The surface this binder covers is a patch of short helices and loops on an HTH merR-type domain-containing protein. It offers a cluster of aromatic and leucine side chains, flanked by arginines, with serine and threonine along one edge.

The target sequence: MLIGELAERAGVSTRTLRFYEQQGLITARRAPNGYRQYDESDLRLVAQIRSLLAAGFTLEETRPFVDCLRSGHATGDACPEPVAVYRRKLAEIDAEIRTLVRRRADVAAQLARACPGCTVPQEATNDHGDQRDLRRAGAERPGPGPGRLLGRLVPAVQDDRADP

The starting design, a 76-residue minibinder: MTESEKIKEIITRGVVEAAAKGGMNSKSEEAAYDAIIKAIMKELGFSKEEADKALDAHDDFYVQYFEYWAAAFANQ

Structure prediction before any mutation:
Amino acid sequence: MLIGELAERAGVSTRTLRFYEQQGLITARRAPNGYRQYDESDLRLVAQIRSLLAAGFTLEETRPFVDCLRSGHATGDACPEPVAVYRRKLAEIDAEIRTLVRRRADVAAQLARACPGCTVPQEATNDHGDQRDLRRAGAERPGPGPGRLLGRLVPAVQDDRADP
Amino acid sequence: MTESEKIKEIITRGVVEAAAKGGMNSKSEEAAYDAIIKAIMKELGFSKEEADKALDAHDDFYVQYFEYWAAAFANQ
């Protein structure tokens, strides 16, 4: 298929596909007529990249999964390197959750001191975590620095994933 | 604020607006690119060609941010 068909089927722009090619995440082949061509394996690579980005992985974190698929595995996480990426991402997410819980506790203490008659809202999300509050705090304000902003906007939890 | 930081702010706003309107597909991404290009031209005084090059220099930021926001809005 040509780049336009790949873009439509993968749900991205042709600009995004050219960027993926520039990064070595996909590779066009030359047909006998000289045009760039892609196949169903390229569609799987793009779908894998999209799924990981939607879950809050960085573009560079997608590379081990792409390499795993290129080596002929049925899933992008059938290799050891992708598993290590998952473990590190979970540790990063857990650290961000703990930071936001601490910040919430600090604000709640200030509210209780300033307004003794005020009710402190209970923590959201099944009474064991703050999923909704974490998302709102991260989503509405970009962080002070671009790279740190991206890391701070990855409060989305894996259990919250839709199949985007 | 640096030029790069201004461009990233414009990208962030354009991505959020596009994700809120129509979900994440090739058509909504094209609309996001168009809106971002127009905003760079207007707010930074760039020509269309200059705005296009500026966005190209930030494609990694755009791509990561676009997919993240798509997932966030899909879960609302």

Each effect below comes from rating the interface of a predicted complex, so structures and outcomes are both computed, not measured.

At the start, the binder's second helix meets target G11, V12, S13, R15 and T16. Its third helix runs from target R15 across F19 and Y20 to R50, L53, A54, T58 and L59. Mutations always refer to the binder, and each trial is built on and compared with the best design so far, initially the starting sequence.

Trial 1 is Q64I. This third-helix glutamine rests against target T58 and hydrogen-bonds to the backbone of target L59. Predicted binding is reduced, and the variant cannot be placed reliably on the target. Isoleucine has no side-chain amide, so losing that hydrogen bond is a plausible cause. The binder keeps Q64.

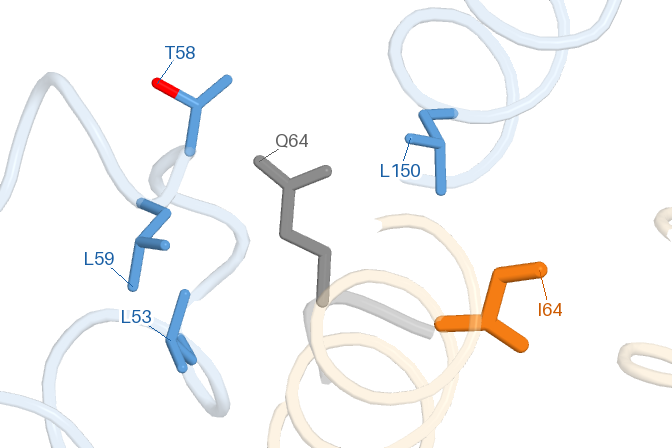
Q64I laid onto the earlier pose near target T58 and L59, with the old side chain gray, the new one orange and target residues blue. The close-ups each come from a single predicted structure, whose polar contacts are dashed; the discussion ignores those that don't recur across predictions.

Trial 2, K8I+E29S, changes a first-helix lysine with no steady target contact and a second-helix glutamate that touches target V12 and hydrogen-bonds to S13 and T16. Predicted affinity is lower, so both are dropped. No dependable pose emerges. Serine is probably too short to reach the glutamate's partners, though K8I may share the blame.

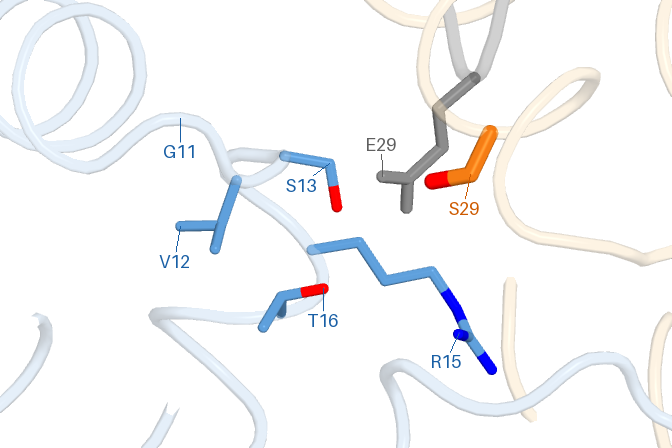
E29S beside target V12, S13 and T16.

In trial 3, D56E+A71Q alters two third-helix residues, an aspartate salt-bridged to target R15 and an alanine against target A54. Predicted binding is essentially unchanged, and neither is kept. In a shifted pose, the glutamate only grazes target R15 and Q22, while the glutamine still meets A54. This particular salt bridge may therefore be dispensable.

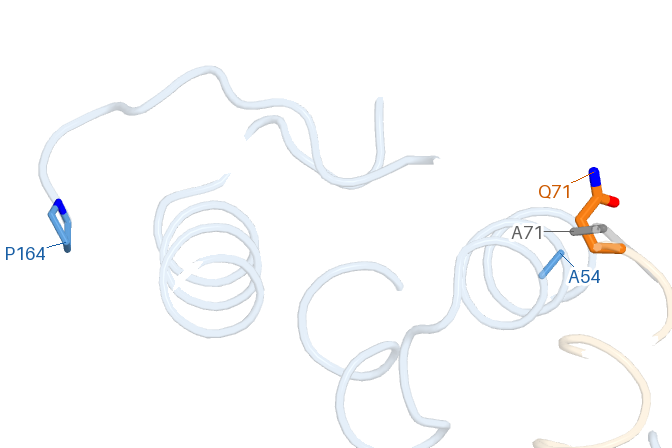
A71Q with target A54 and P164.

Trial 4 tests Y65F+E67I on the same helix. The tyrosine just brushes target L149 and L153, while the glutamate lies against target L53 and forms a salt bridge with R50. The pair is expected to hurt and is set aside. The resulting pose is uncertain, but removing the arginine's counter-charge seems a likelier cause than removing the tyrosine's hydroxyl.

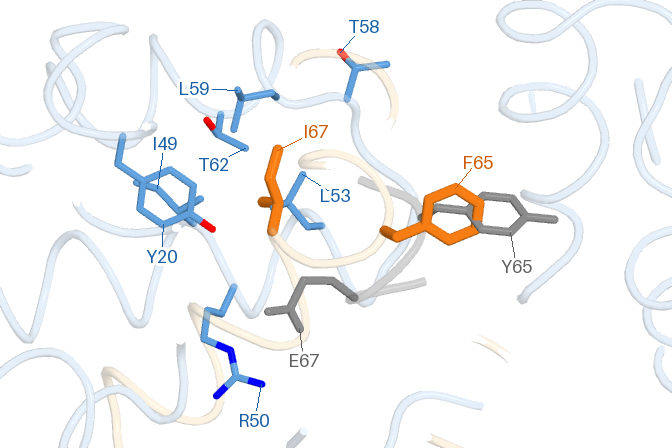
Y65F+E67I superimposed on the earlier pose, near target Y20, R50 and L53.

Trial 5 is S26F, in the second helix, where the serine touches target V12 and shares a backbone-to-backbone hydrogen bond with target G11. The modelled interface deteriorates, so serine stays. With no trustworthy pose, there are no new contacts to explain the result; the ring may be awkward to fit the way this version of the binder sits.

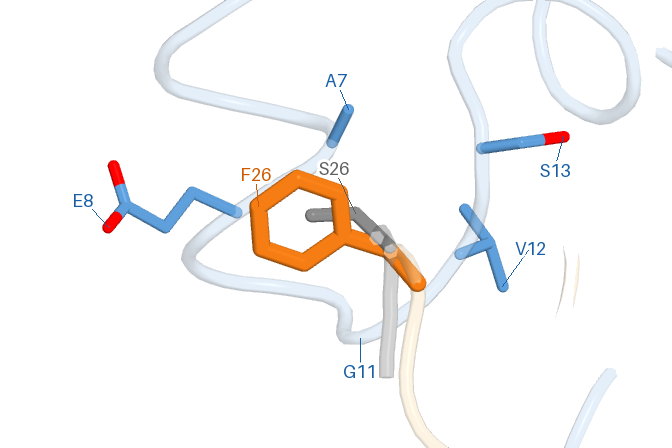
S26F next to target G11, V12 and S13.

Trial 6, N75I, replaces an asparagine near the binder's C-terminus that has no lasting contact with the target. Predicted affinity stays about level. The isoleucine finds no partner either, which probably explains the indifference, and it is not carried forward.

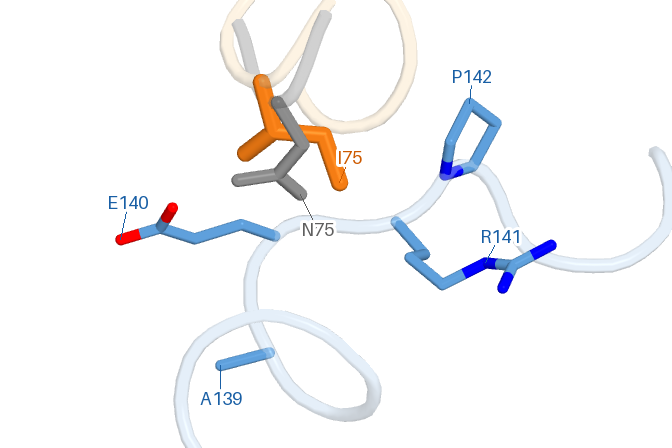
N75I near target A139 to P142, with the old binder laid onto the new pose.

Trial 7 makes D60L, at a third-helix aspartate lying against target F19. Predicted binding is improved. The pose adjusts, and the leucine contacts both F19 and L59 of the target. A carboxylate is costly to strip of water beside such greasy groups, so a nonpolar side chain likely suits the spot better. This becomes the best design so far.

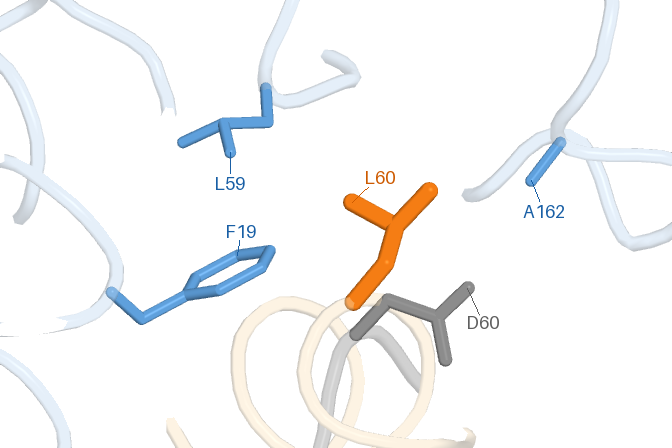
D60L with target F19 and L59.

Trial 8 moves one position back with D59M. This aspartate also touches target F19, and it forms a salt bridge with target R15. Predicted affinity is higher, and the mutation is kept. Methionine lies along target R15 and F19, suggesting that nonpolar contact is worth more here than the charge pair. As the binder resettles, its Q64 gains packing against target L59 and its Y68 reaches target G56, while its E29 leaves target V12.

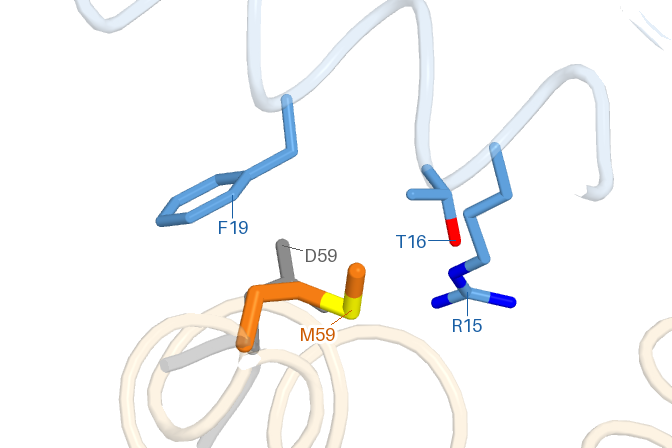
D59M beside target R15, T16 and F19.

Trial 9 is E9F, at a first-helix glutamate without a regular target partner. It is predicted to be tolerated, with no gain, and is left behind. Although the pose moves, the phenylalanine makes no stable contact, so its added hydrophobic surface presumably goes unused.

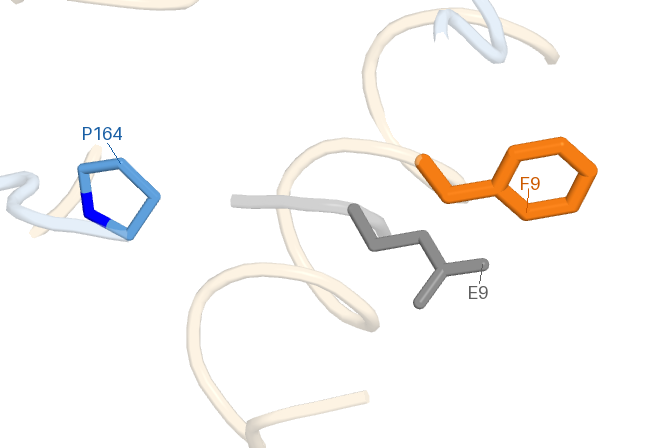
E9F shown with target P164.

In trial 10, V63Y+A71E replaces a valine nestled against target F19 and Y20 and the alanine on target A54. Predicted affinity is far lower, and both are discarded. The tyrosine hydrogen-bonds to target T16 and touches F19, Y20, L53 and L59, while the glutamate only skims target G138 and A139. In the altered pose, binder E29 pairs with target R50, but binder L60 loses target L59 and binder Q64 loses target T58. The large ring may be levering the helix out of place, though the new charge could also contribute.

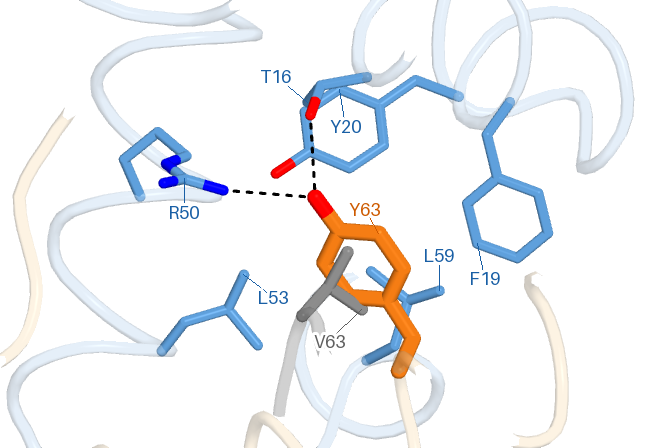
V63Y among target T16, F19, Y20, L53 and L59.

Trial 11, A71I+F73Y, changes that same alanine on target A54 along with a phenylalanine that has no consistent contact. The modelled interface is about as good as before, and neither is adopted. Despite a change in pose, isoleucine still meets target A54 and the tyrosine stays unengaged. Together with trial 3, this suggests binder position 71 has room for larger uncharged residues.

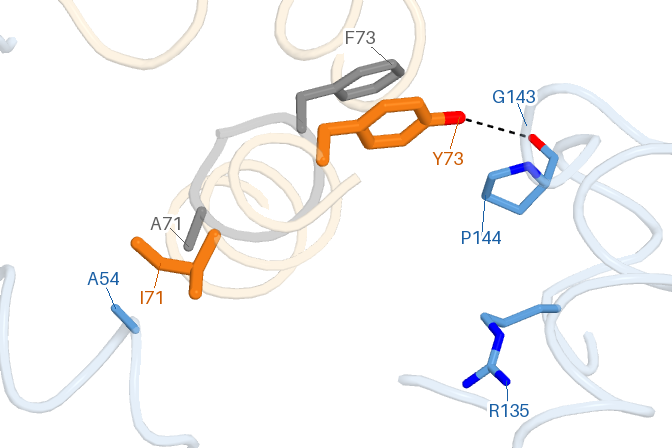
A71I+F73Y with target A54, R135, G143 and P144.

Trial 12 is S26L+D52E. The serine touches target V12, and the third-helix aspartate holds target R15 through a salt bridge and a backbone hydrogen bond. Predicted binding hardly changes, so the pair is not retained. Leucine spreads over target E8, V12 and S13, whereas the glutamate loses hold of R15. Binder Y33 switches its hydrogen bond from target T16 to R15, and binder W69 reaches target P144 and G145. Gains and losses may simply cancel.

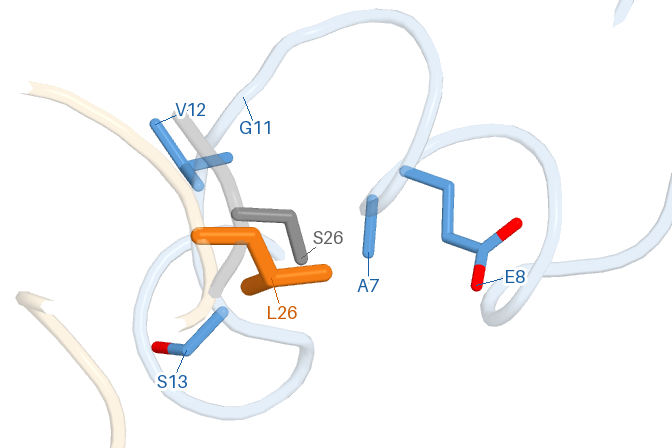
S26L beside target E8, V12 and S13.

Trial 13 tests Y68L+A72Y toward the end of the third helix. The tyrosine sits against target G56, and the alanine has no steady partner. The modelled interface improves, and both mutations join the best design so far. In the new pose, leucine meets target L149, the new tyrosine lies on target P144, and binder M24 touches target R50. Aromatic rings stack well on proline, which could explain the gain, but neither mutation is tested alone.

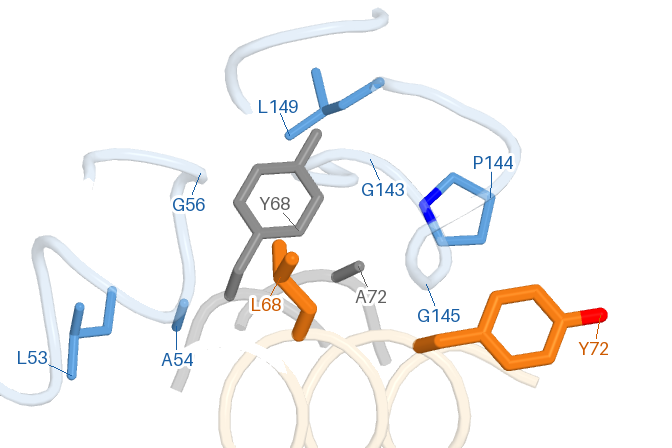
Y68L+A72Y near target G56, P144 and L149.

Trial 14 applies S26F to this updated binder, whose serine now only brushes target A7, E8 and G11 to S13. Predicted affinity is about the same, and serine remains. The ring rests on target S13, binder Y33 gains a hydrogen bond to that same residue, and binder L60 regains target F19. The contrast with trial 5 suggests that the cost of bulk here depends on the rest of the interface.

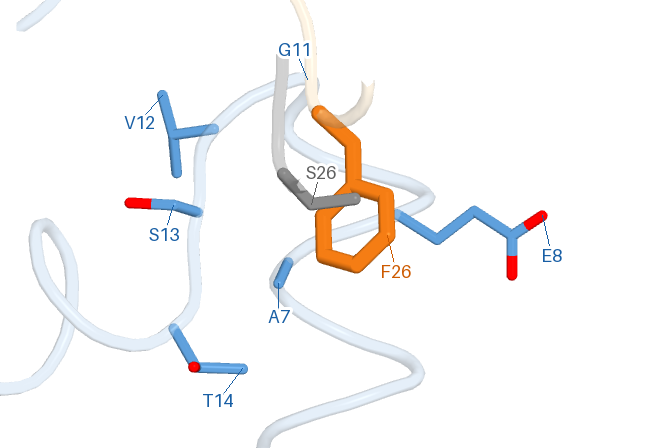
S26F with target A7, E8 and G11 to T14.

Trial 15, W69Y, replaces a third-helix tryptophan lying over target G145 and P146. Predicted binding is effectively unchanged, and the tryptophan stays. The smaller ring makes only glancing contact with target L150, but the binder shifts so that its Y65 and L68 meet target V154 and its E30 meets target S13. Those contacts may make up the difference.

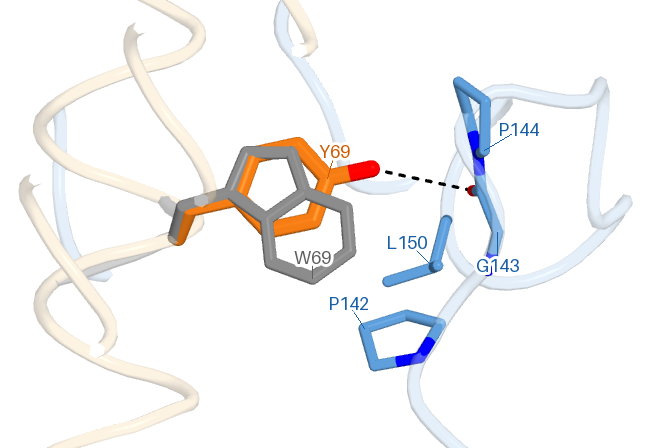
W69Y near target P144 and L150, with the old binder superimposed on the new pose.

Trial 16 is S26H+E67Y, changing the serine that skims the loop around target G11 and the glutamate that contacts target L53 and pairs with R50. The combination is predicted to be damaging and is dropped. Histidine touches target A7, E8 and G11 and hydrogen-bonds to the V12 backbone, while tyrosine contacts target V12, R50, L53 and A54. All that packing apparently fails to replace the salt bridge, although the histidine or the shifted pose could also be responsible.

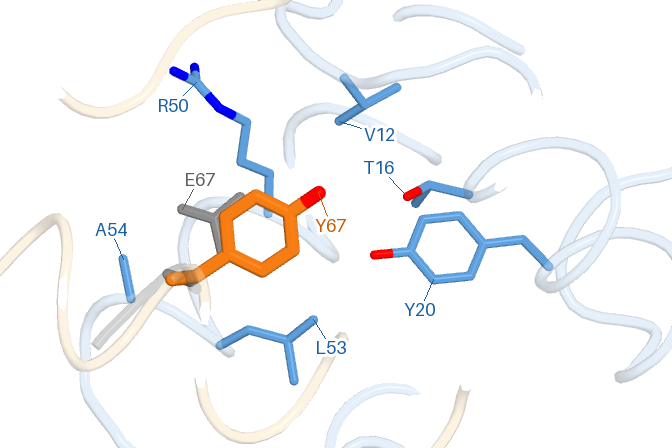
E67Y among target V12, R50, L53 and A54.

In trial 17, L55A+L68E replaces two third-helix leucines, the first against target R15 and the second against target L149. Predicted binding is reduced, so both leucines stay. Alanine no longer reaches the target, and glutamate settles by target G56. The pose moves, and despite new contacts at binder S26 and E30, binder Y33 loses its hold on target S13 and T16. Lost nonpolar packing at either mutated site is a reasonable explanation.

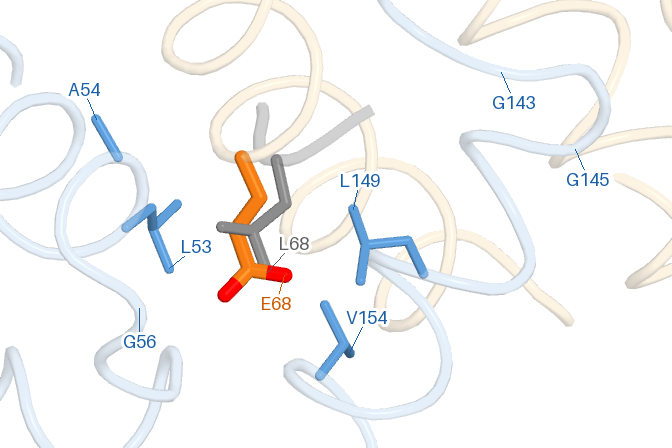
L68E with target G56, L149 and V154.

Trial 18 makes M59Y+F66K. At this stage the methionine touches target F19, and the phenylalanine, also in the third helix, has no persistent contact. Predicted affinity is higher, and both are carried forward. With the binder repositioned, tyrosine lies against target R15, T16 and F19 and hydrogen-bonds to the side chain and backbone of T16, which binder Y33 gives up. The lysine sits near the like charge of target R50, hardly an obvious benefit. The tyrosine's mix of ring and hydroxyl looks the likelier cause, but the two are not separated.

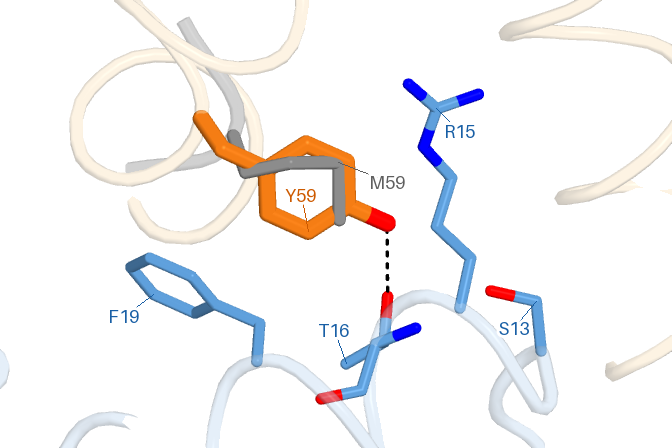
M59Y beside target R15, T16 and F19.

Trial 19 is Y65L+E67K. The tyrosine now rests on target Q158, and the glutamate still touches target L53 and bridges to R50. The modelled interface deteriorates sharply, and neither is kept. The binder has no reliable placement. Charge reversal probably turns attraction to target R50 into repulsion, consistent with the other losses when this glutamate is replaced, though each involves a second mutation.

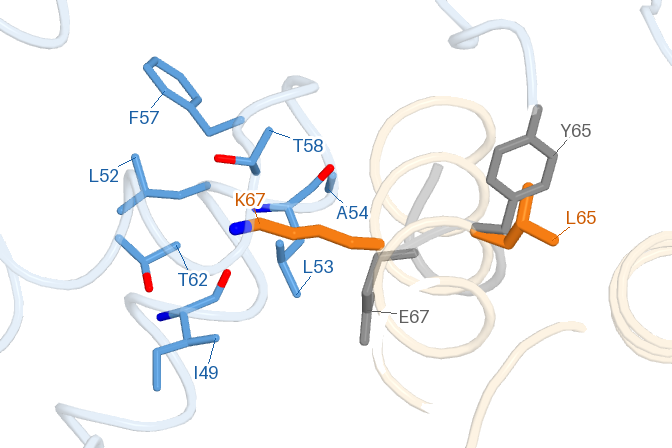
Y65L+E67K laid onto the earlier pose, near target L53, A54 and T58.

The best design overall is the one from trial 18, carrying D59Y+D60L+F66K+Y68L+A72Y relative to the start. Its predicted affinity is far higher than the starting design's, and its interface is modelled with confidence.

Its sequence: MTESEKIKEIITRGVVEAAAKGGMNSKSEEAAYDAIIKAIMKELGFSKEEADKALDAHYLFYVQYKELWAAYFANQ

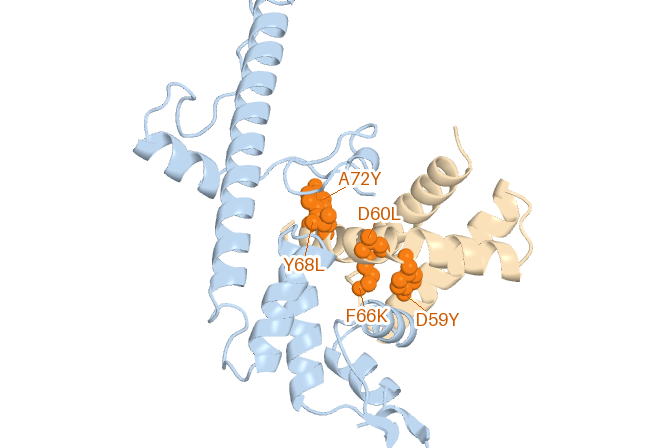
The whole final complex, with the target pale blue, the binder pale orange and side chains that differ from the start as orange spheres.

For this target, the predictions favor a binder helix that covers target F19, Y20 and L59 with uncharged, largely hydrophobic side chains. That means leucine at binder position 60, a compact valine at 63, and methionine or tyrosine at 59, where tyrosine can also hydrogen-bond to target T16. Leucine at binder 68 and tyrosine at 72 are favored as a pair, with the ring against the target's P144 to P146 loop.

Around that core, the favored designs keep specific polar partners: binder E29 for target S13 and T16, binder Q64 for the backbone of target L59, and binder E67 for target R50. Binder D52 and D56 pair with target R15 but seem individually less critical.

The predictions argue against aspartate at binder 59 or 60 and isoleucine at 64. On the weaker evidence of paired mutations, they also discourage shortening binder E29, enlarging V63, giving up the leucines at 55 and 68, and replacing E67, especially with a positive charge. Extra bulk at binder 26, or at noncontacting positions such as 9 and 75, brings no predicted benefit.